# A nanobody against an Olsenella GIY-YIG catalytic domain protein

Target sequence: MPEAEPSAGQKGRPVSGESAPKPRTYYVYVLECEDGSLYSGITTDVVRRLREHLSQRPPGARYTQRHRPVGLRGLWACEGRSPACRLEWRLHHASRPQKLELLAAPELAGGEWGPVGKEERLVLWEEAVVPTGA

Starting nanobody (VHH) sequence: QVQLQESGGGLVQPGGSLRLSCAASGFTLSDHTMYWVRQAPEKGLEWVSTISGSSGNIYYKDSVKGRFTVSRDNAKNTLYLQMNSLKPEDAAQYYCATLLRISSRLDLYRGQGTQVTVSS

The predicted pose of the binder on its target:
């Protein structure tokens, strides 16, 4: 049931503009919810998507509207929507022990996905829980 | 201004070694998860190794484990990739990269890269 809506817009520039435009960075995320359940999705804007889930209203997912997210348990970067959709599909079809194994050893996702460290995940989470407009 | 400058690429024979460097400026390298990524012609970007921020946790793509070593020198704000036992499949443009807030959202930022060619 996890669903994510990636942002359609491209932001950021390639380094120096001297090389071909790079594909849009996508993120695959796993949220831990207050009941211990895990929700996965994709996005191009992590903090915006976390805020949507935390609002527990549309455009957040129906699942997280009923299951309050309490942490950003996993996060991977990749180039383009296709690898993001593939890892999301793997997470959606994985058993809970398989998900926990991947979260504990995120490099097991494979070479198309770059794990984001715990420290950065915490910074992103903390930013998302602060009300906008600060 | 944020900059990443890769160097140390070149032509080697299979089994050879190269040491790549990535000089960072405009940010403190040890505060960020740093990546080495590579791209061969007409292929997608491949994450080769990761060194996480202050904790220094290190991950490698399975096919390079035991052959490649990522490290950093915080005093020089420089990331390194020691590549040993190079294989033809390792030939690619190599980039150091990090995730930075470029405009309103987190994006992958990488330098211009350095070419590694492995030929018999």
């Amino acid at each position: 049931m996890p669903e994510a809506e990636p942002s359609a817009g491209q932001k950021g520039r390639p380094v120096s503009g001297e090389s071909a435009p790079k594909p849009r960075t996508y993120y695959v995320y796993v949220l831990e919810c207050e009941d211990g359940s895990l929700y996965s999705g994709i996005t191009t804007d992590v903090v915006r998507r976390l805020r949507e889930h935390l609002s527990q209203r549309p455009p957040g997912a129906r699942y997280t509207q009923r299951h309050r997210p309490v942490g950003l348990r996993g996060l991977w970067a990749c180039e383009g929507r296709s690898p993001a959709c593939r890892l999301e599909w793997r997470l959606h079809h994985a058993s809970r022990p398989q998900k926990l194994e991947l979260l504990a050893a995120p490099e097991l996702a494979g070479g198309e996905w770059g794990p984001v460290g715990k420290e950065e995940r915490l910074v992103l989470w903390e930013e998302a829980v602060v009300p906008t407009g600060a | 201004q944020v900059q990443l400058q890769e160097s140390g690429g070149g032509l080697v024979q299979p089994g050879g070694s190269l040491r790549l460097s990535c000089a960072a400026s405009g940010f403190t390298l040890s505060d960020h998860t740093m990546y080495w990524v590579r791209q061969a012609p007409e292929k997608g970007l491949e994450w080769v190794s990761t060194i996480s921020g202050s904790s220094g946790n290190i991950y490698y793509k399975d096919s390079v484990k035991g052959r490649f070593t990522v490290s950093r020198d915080n005093a020089k704000n420089t990331l390194y990739l020691q590549m040993n036992s190079l294989k033809p499949e390792d030939a690619a443009q190599y980039y150091c990269a990090t995730l930075l807030r470029i405009s309103s959202r987190l994006d992958l930022y990488r330098g211009q890269g350095t070419q590694v060619t492995v030929s018999s």

The target is a GIY-YIG catalytic domain protein from Olsenella. Its site includes a loop around G114, P115 and V116, the charged helix that follows from K118 to E127, and a strand bearing Y27. At the start, the nanobody's Y35 and W47 lie against the loop, T33 and S55 hydrogen-bond to the helix, and L99 and L106 of CDR3 meet the strand.

All structures and binding outcomes here are computational estimates, and none has been measured. Each chain is numbered sequentially, without an antibody numbering scheme. Every step mutates the parent sequence, the best design so far, and is compared with it.

## 1. L29F/D31S/S104G

With L29F/D31S/S104G, predicted binding is improved, and the variant becomes the parent sequence. CDR1 positions 29 and 31 make no lasting target contact before or after, while S104G removes a marginal touch on target D45. The pose shifts, separating binder S55 from target E119 and binder L99 from target V116. These contacts do not explain the gain.

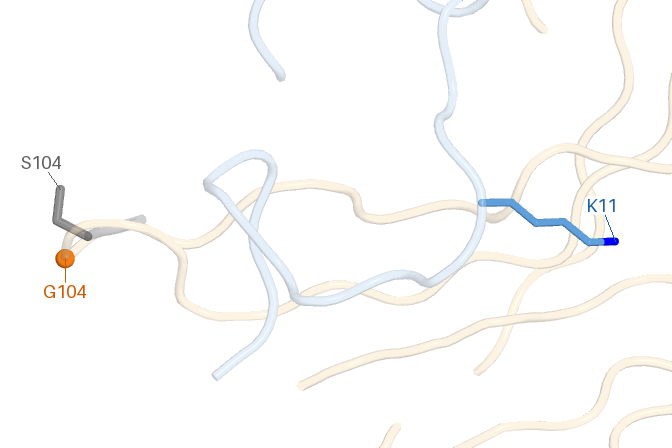
S104G is shown with target K11, with the old side chain in gray, the new one in orange and target residues in blue. Here and below, any dashes link polar atoms that lie close in one sampled model; the description keeps to bonds found in a majority of the models.

## 2. Y35L/D107V

Y35L/D107V ranks far lower, and no reliable pose is found. In the parent, Y35 of CDR1 rests on target G114 and hydrogen-bonds to the backbone of target P115, whereas binder D107 only grazes target T25 and Y27. Leucine has neither the ring nor the hydroxyl of tyrosine, a plausible cause, although D107V may contribute.

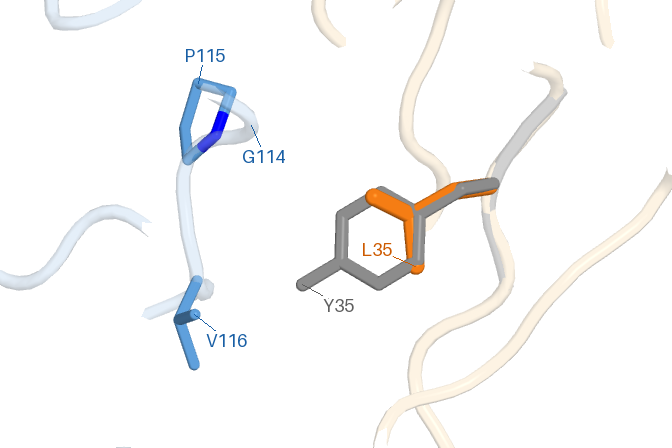
Y35L is overlaid on the parent pose with target G114, P115 and V116.

## 3. L99D

L99D makes predicted binding much weaker. Binder L99 sits against the ring of target Y27, and the aspartate variant cannot be placed with confidence. A carboxylate is costly to remove from water, so it probably suits this nonpolar contact poorly.

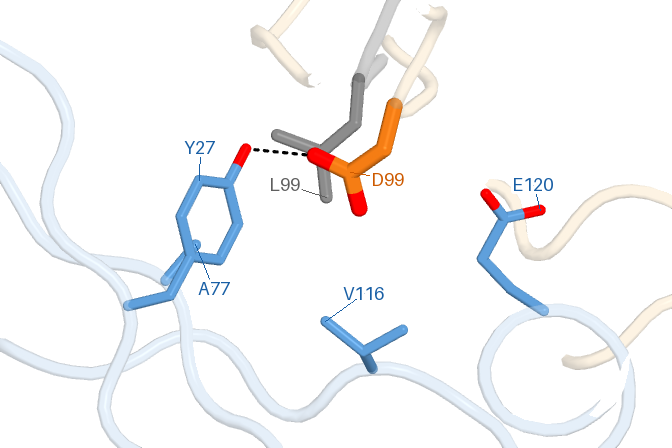
L99D is shown with target Y27, A77, V116 and E120.

## 4. L99D/R101Y

For L99D/R101Y, predicted affinity falls sharply, and the pose is uncertain. Besides the leucine on target Y27, CDR3 gives up the arginine that forms a salt bridge with target E127. Since L99D is very damaging alone, this step says little about tyrosine at 101, except that it provides no rescue.

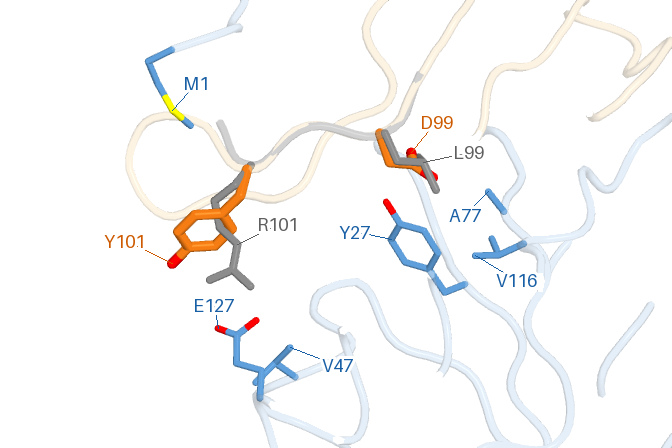
L99D/R101Y is overlaid on the parent pose with target residues including Y27, V116 and E127.

## 5. T33Y/R105Y

T33Y/R105Y greatly reduces predicted binding and leaves no dependable pose. Binder T33 hydrogen-bonds to target E120 through both backbone and side chain, a close approach that may leave no room for tyrosine. In CDR3, R105 lies against target D45 and near the positive target R24. Tyrosine would relieve repulsion from R24 but also give up any charge attraction to D45. Either mutation could be responsible.

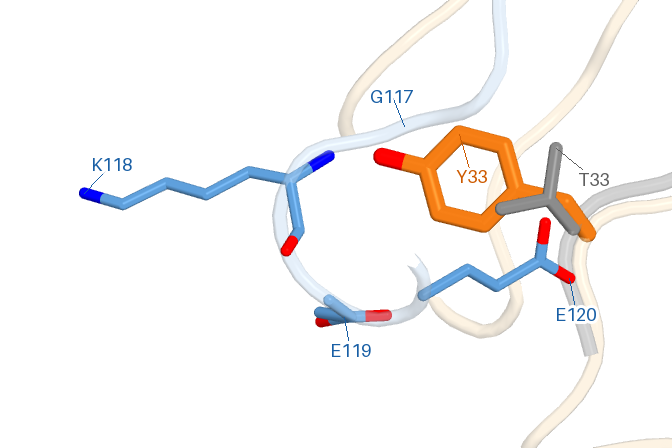
T33Y is shown with target G117, K118, E119 and E120.

## 6. G53N/I102K

The G53N/I102K variant ranks lower. The backbone of G53 in CDR2 hydrogen-bonds to target E119, which asparagine merely brushes, while CDR3 position 102 has no stable contact in either form. As the pose shifts, binder R101 gains packing against target E127, but the binder's T33 side chain loses its bond to target E120. Glycine may permit a backbone approach that asparagine disturbs, though I102K is not ruled out.

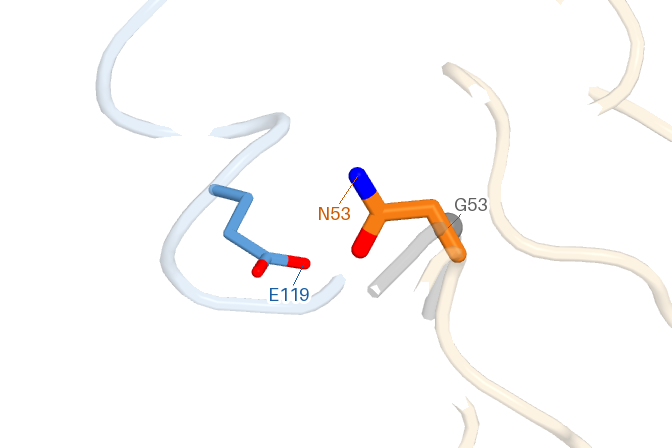
G53N is shown with target E119.

## 7. L99T

Predicted affinity falls steeply with L99T, and no convincing pose emerges. Threonine is neutral, so charge cannot be the whole problem at this position. Both threonine and aspartate are more polar than leucine and offer less hydrocarbon surface, suggesting that target Y27 needs a sizeable hydrophobic partner.

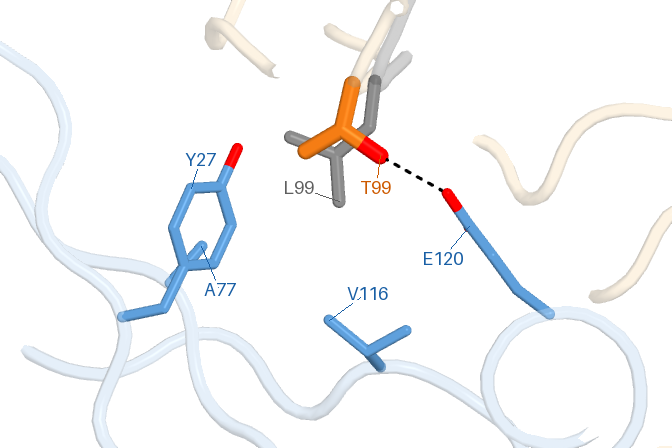
L99T is shown with target Y27, A77, V116 and E120.

## 8. R101M

R101M ranks far below the parent sequence, without a trustworthy pose. Methionine keeps a long, flexible side chain but cannot replace the salt bridge to target E127. This step isolates position 101 and suggests that the charged end of arginine matters in this parent.

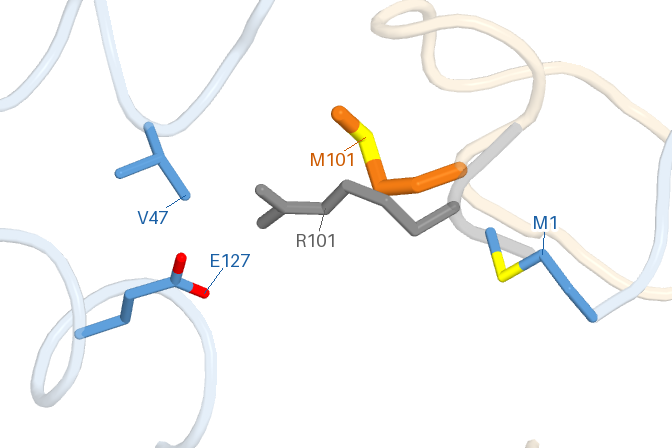
R101M is overlaid on the parent pose with target M1, V47 and E127.

## 9. Y35W/N57R/Y59R

With Y35W/N57R/Y59R, predicted binding is much weaker. In a shifted pose, binder W35 contacts target A77, G114 and V116 but lacks tyrosine's bond to the P115 backbone. In CDR2, N57R loses a faint contact with target K118, while Y59R trades packing on target P115 for a salt bridge with target E107. New contacts do not guarantee a better design, and the loss cannot be assigned to one mutation.

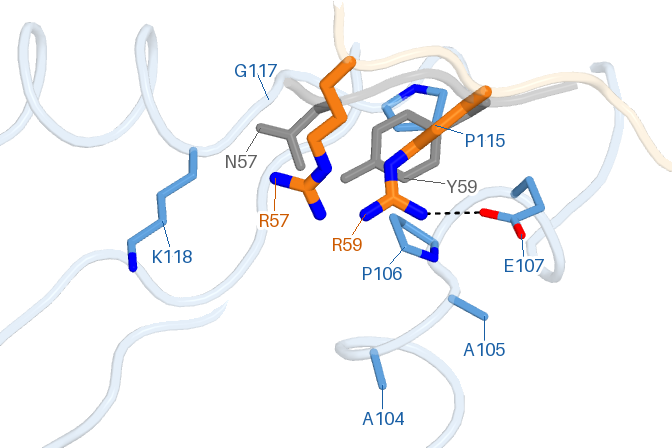
Y59R and N57R are shown with target residues including P106, E107, P115 and K118.

## 10. S54Y/N57W/R105K

S54Y/N57W/R105K brings a large fall in predicted affinity. Binder S54 hydrogen-bonds to target E119 through backbone and side chain, but tyrosine hardly reaches it in the altered pose. Binder W57 finds no steady partner, and K105 keeps arginine's neighbors, target R24 and D45. Bulky rings in CDR2 are the likelier cause, although nothing isolates them.

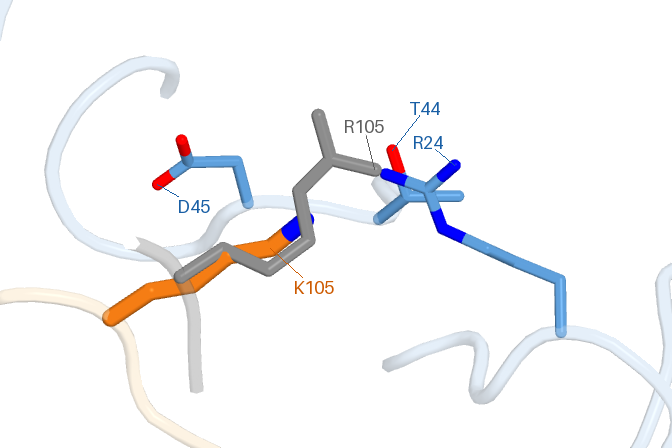
R105K is shown with target R24, T44 and D45.

## 11. Y59F

Y59F reduces predicted binding. Phenylalanine retains this CDR2 position's contacts with target P106, E107 and P115, although the pose moves. Only the hydroxyl is removed, so it appears useful, but the contacts do not reveal why.

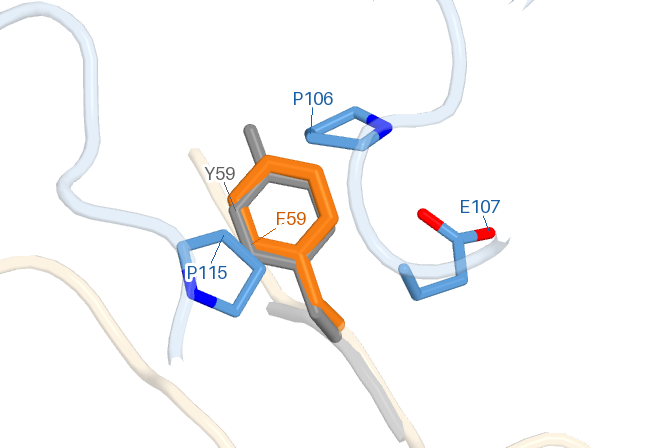
Y59F is shown with target P106, E107 and P115.

## 12. G53A/N57I/L108E

G53A/N57I/L108E ranks much lower, and its placement is unresolved. In the parent, the backbones of binder G53 and L108 bond to target E119 and K22 respectively, while binder N57 skims target K118. A new side chain can disturb such bonds by reshaping a loop. Replacing G53 again accompanies a loss, but again alongside other changes.

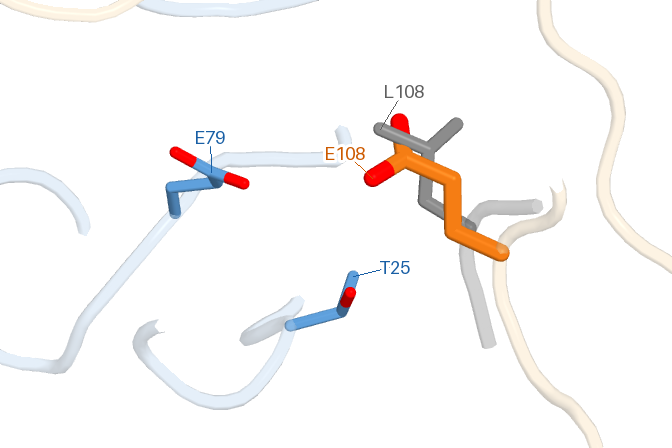
L108E is overlaid on the parent pose with target T25 and E79.

## 13. N57E

With N57E, predicted affinity rises sharply, and this becomes the parent sequence. Where asparagine scarcely meets target K118, glutamate lies against target G117 and K118 and hydrogen-bonds to the backbones of K118 and E119. The first turn of a helix exposes backbone NH groups, which suit a carboxylate. The added reach and charge probably exploit this, outweighing repulsion from the target E119 side chain.

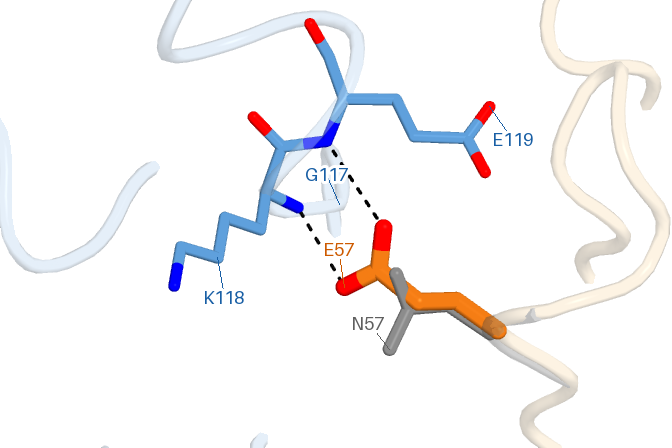
N57E is shown with target G117, K118 and E119.

## 14. S52H/L106N/L108N

Predicted binding is far weaker for S52H/L106N/L108N, which has no reliable pose. In the parent, binder S52 hydrogen-bonds to target E119, and the binder's L108 backbone to target T25. Binder L106 nestles against target Y27 and L124 and bonds to Y27 through its backbone. Histidine may crowd CDR2 and asparagine may weaken the hydrophobic patch, but these effects cannot be separated.

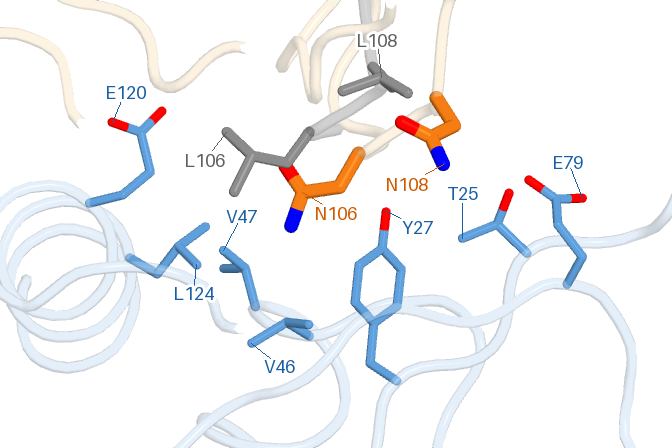
L106N and L108N are shown with target residues including T25, Y27 and L124.

## 15. Y59M/L99F

Y59M/L99F lowers predicted affinity substantially. Binder F99 keeps target Y27 and adds A77 and V116, while binder M59 retains target P115 but loses P106 and E107. Elsewhere, binder Y35 loses its bond to the target P115 backbone, and framework W47 loses its hold on target E112. The larger residue at 99 may displace its neighbors, or the missing tyrosine at 59 may dominate.

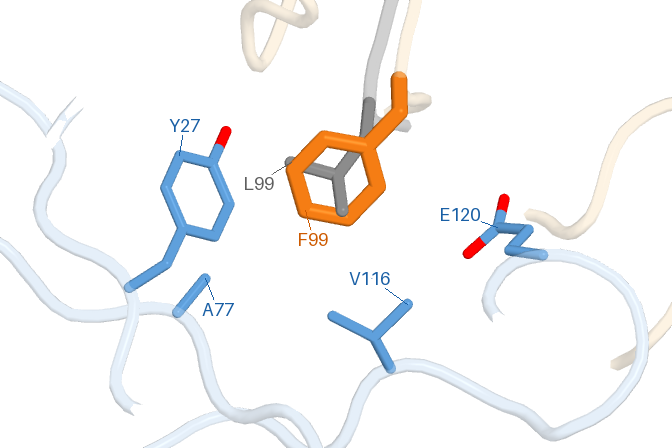
L99F is shown with target Y27, A77, V116 and E120.

## 16. T33S/S54D

T33S/S54D ranks higher, and both mutations are kept. Binder T33 has only a marginal contact with target E120 in this parent, whereas serine hydrogen-bonds to E119 and E120. Binder S54D exchanges hydrogen bonds to target E119 for a salt bridge with target K118, despite the nearby negative charge of E119.

Binder Y35 also moves its hydrogen bond from the backbone of target P115 to that of G117 and gains contact with V116. Binder W47 gains target E107 while losing A77 and its bond to E112. Either mutation, or both, may supply the gain.

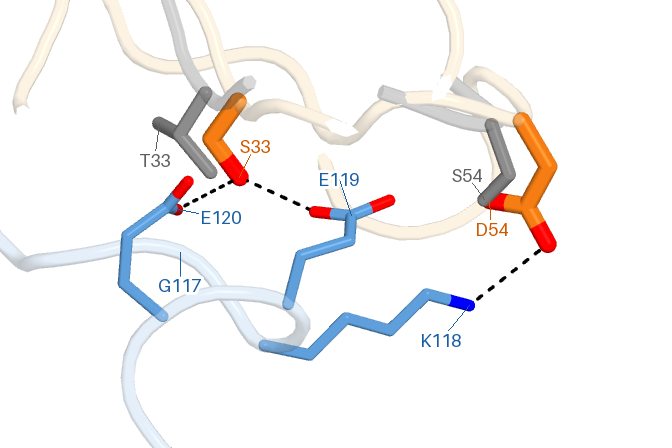
T33S/S54D is shown with target G117, K118, E119 and E120.

## What this target wants from a binder

The best design carries L29F/D31S/T33S/S54D/N57E/S104G. It ranks far higher than the start, and its interface is predicted with confidence.

Final sequence: QVQLQESGGGLVQPGGSLRLSCAASGFTFSSHSMYWVRQAPEKGLEWVSTISGDSGEIYYKDSVKGRFTVSRDNAKNTLYLQMNSLKPEDAAQYYCATLLRISGRLDLYRGQGTQVTVSS

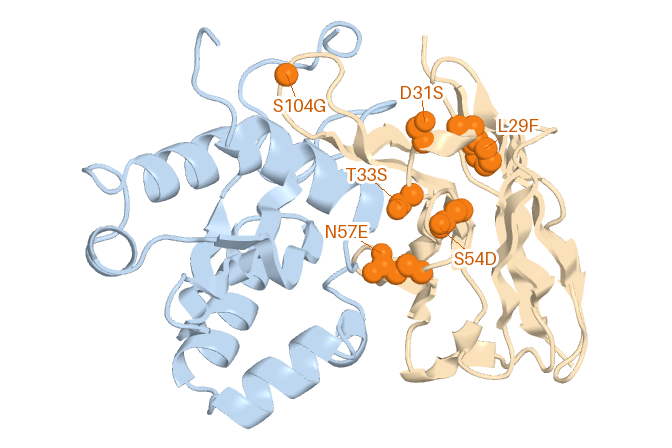
The final complex shows the target in pale blue and the nanobody in pale orange, with side chains that differ from the start as orange spheres.

At the start of the target helix, the predictions favor small polar residues and well-placed carboxylates. Binder E57 has the clearest support, and in the final complex it bonds to the target K118 backbone and forms a salt bridge with target R121. Binder S33 and D54 are favored as a pair, while G53 offers its backbone to target E119.

Along the target loop, the predictions favor keeping the binder's aromatic Y35, W47 and Y59, including the hydroxyl at 59, although W47 is never varied. Against target Y27 they favor leucines at binder positions 99 and 106, with direct evidence only for 99. Binder R101 is also worth retaining, though its salt bridge is not among the final contacts.

The predictions argue against short polar residues at 99 and methionine at 101. More tentatively, because the mutations come in combinations, they discourage replacing G53 or putting bulky side chains at 33, 52, 54 and 57.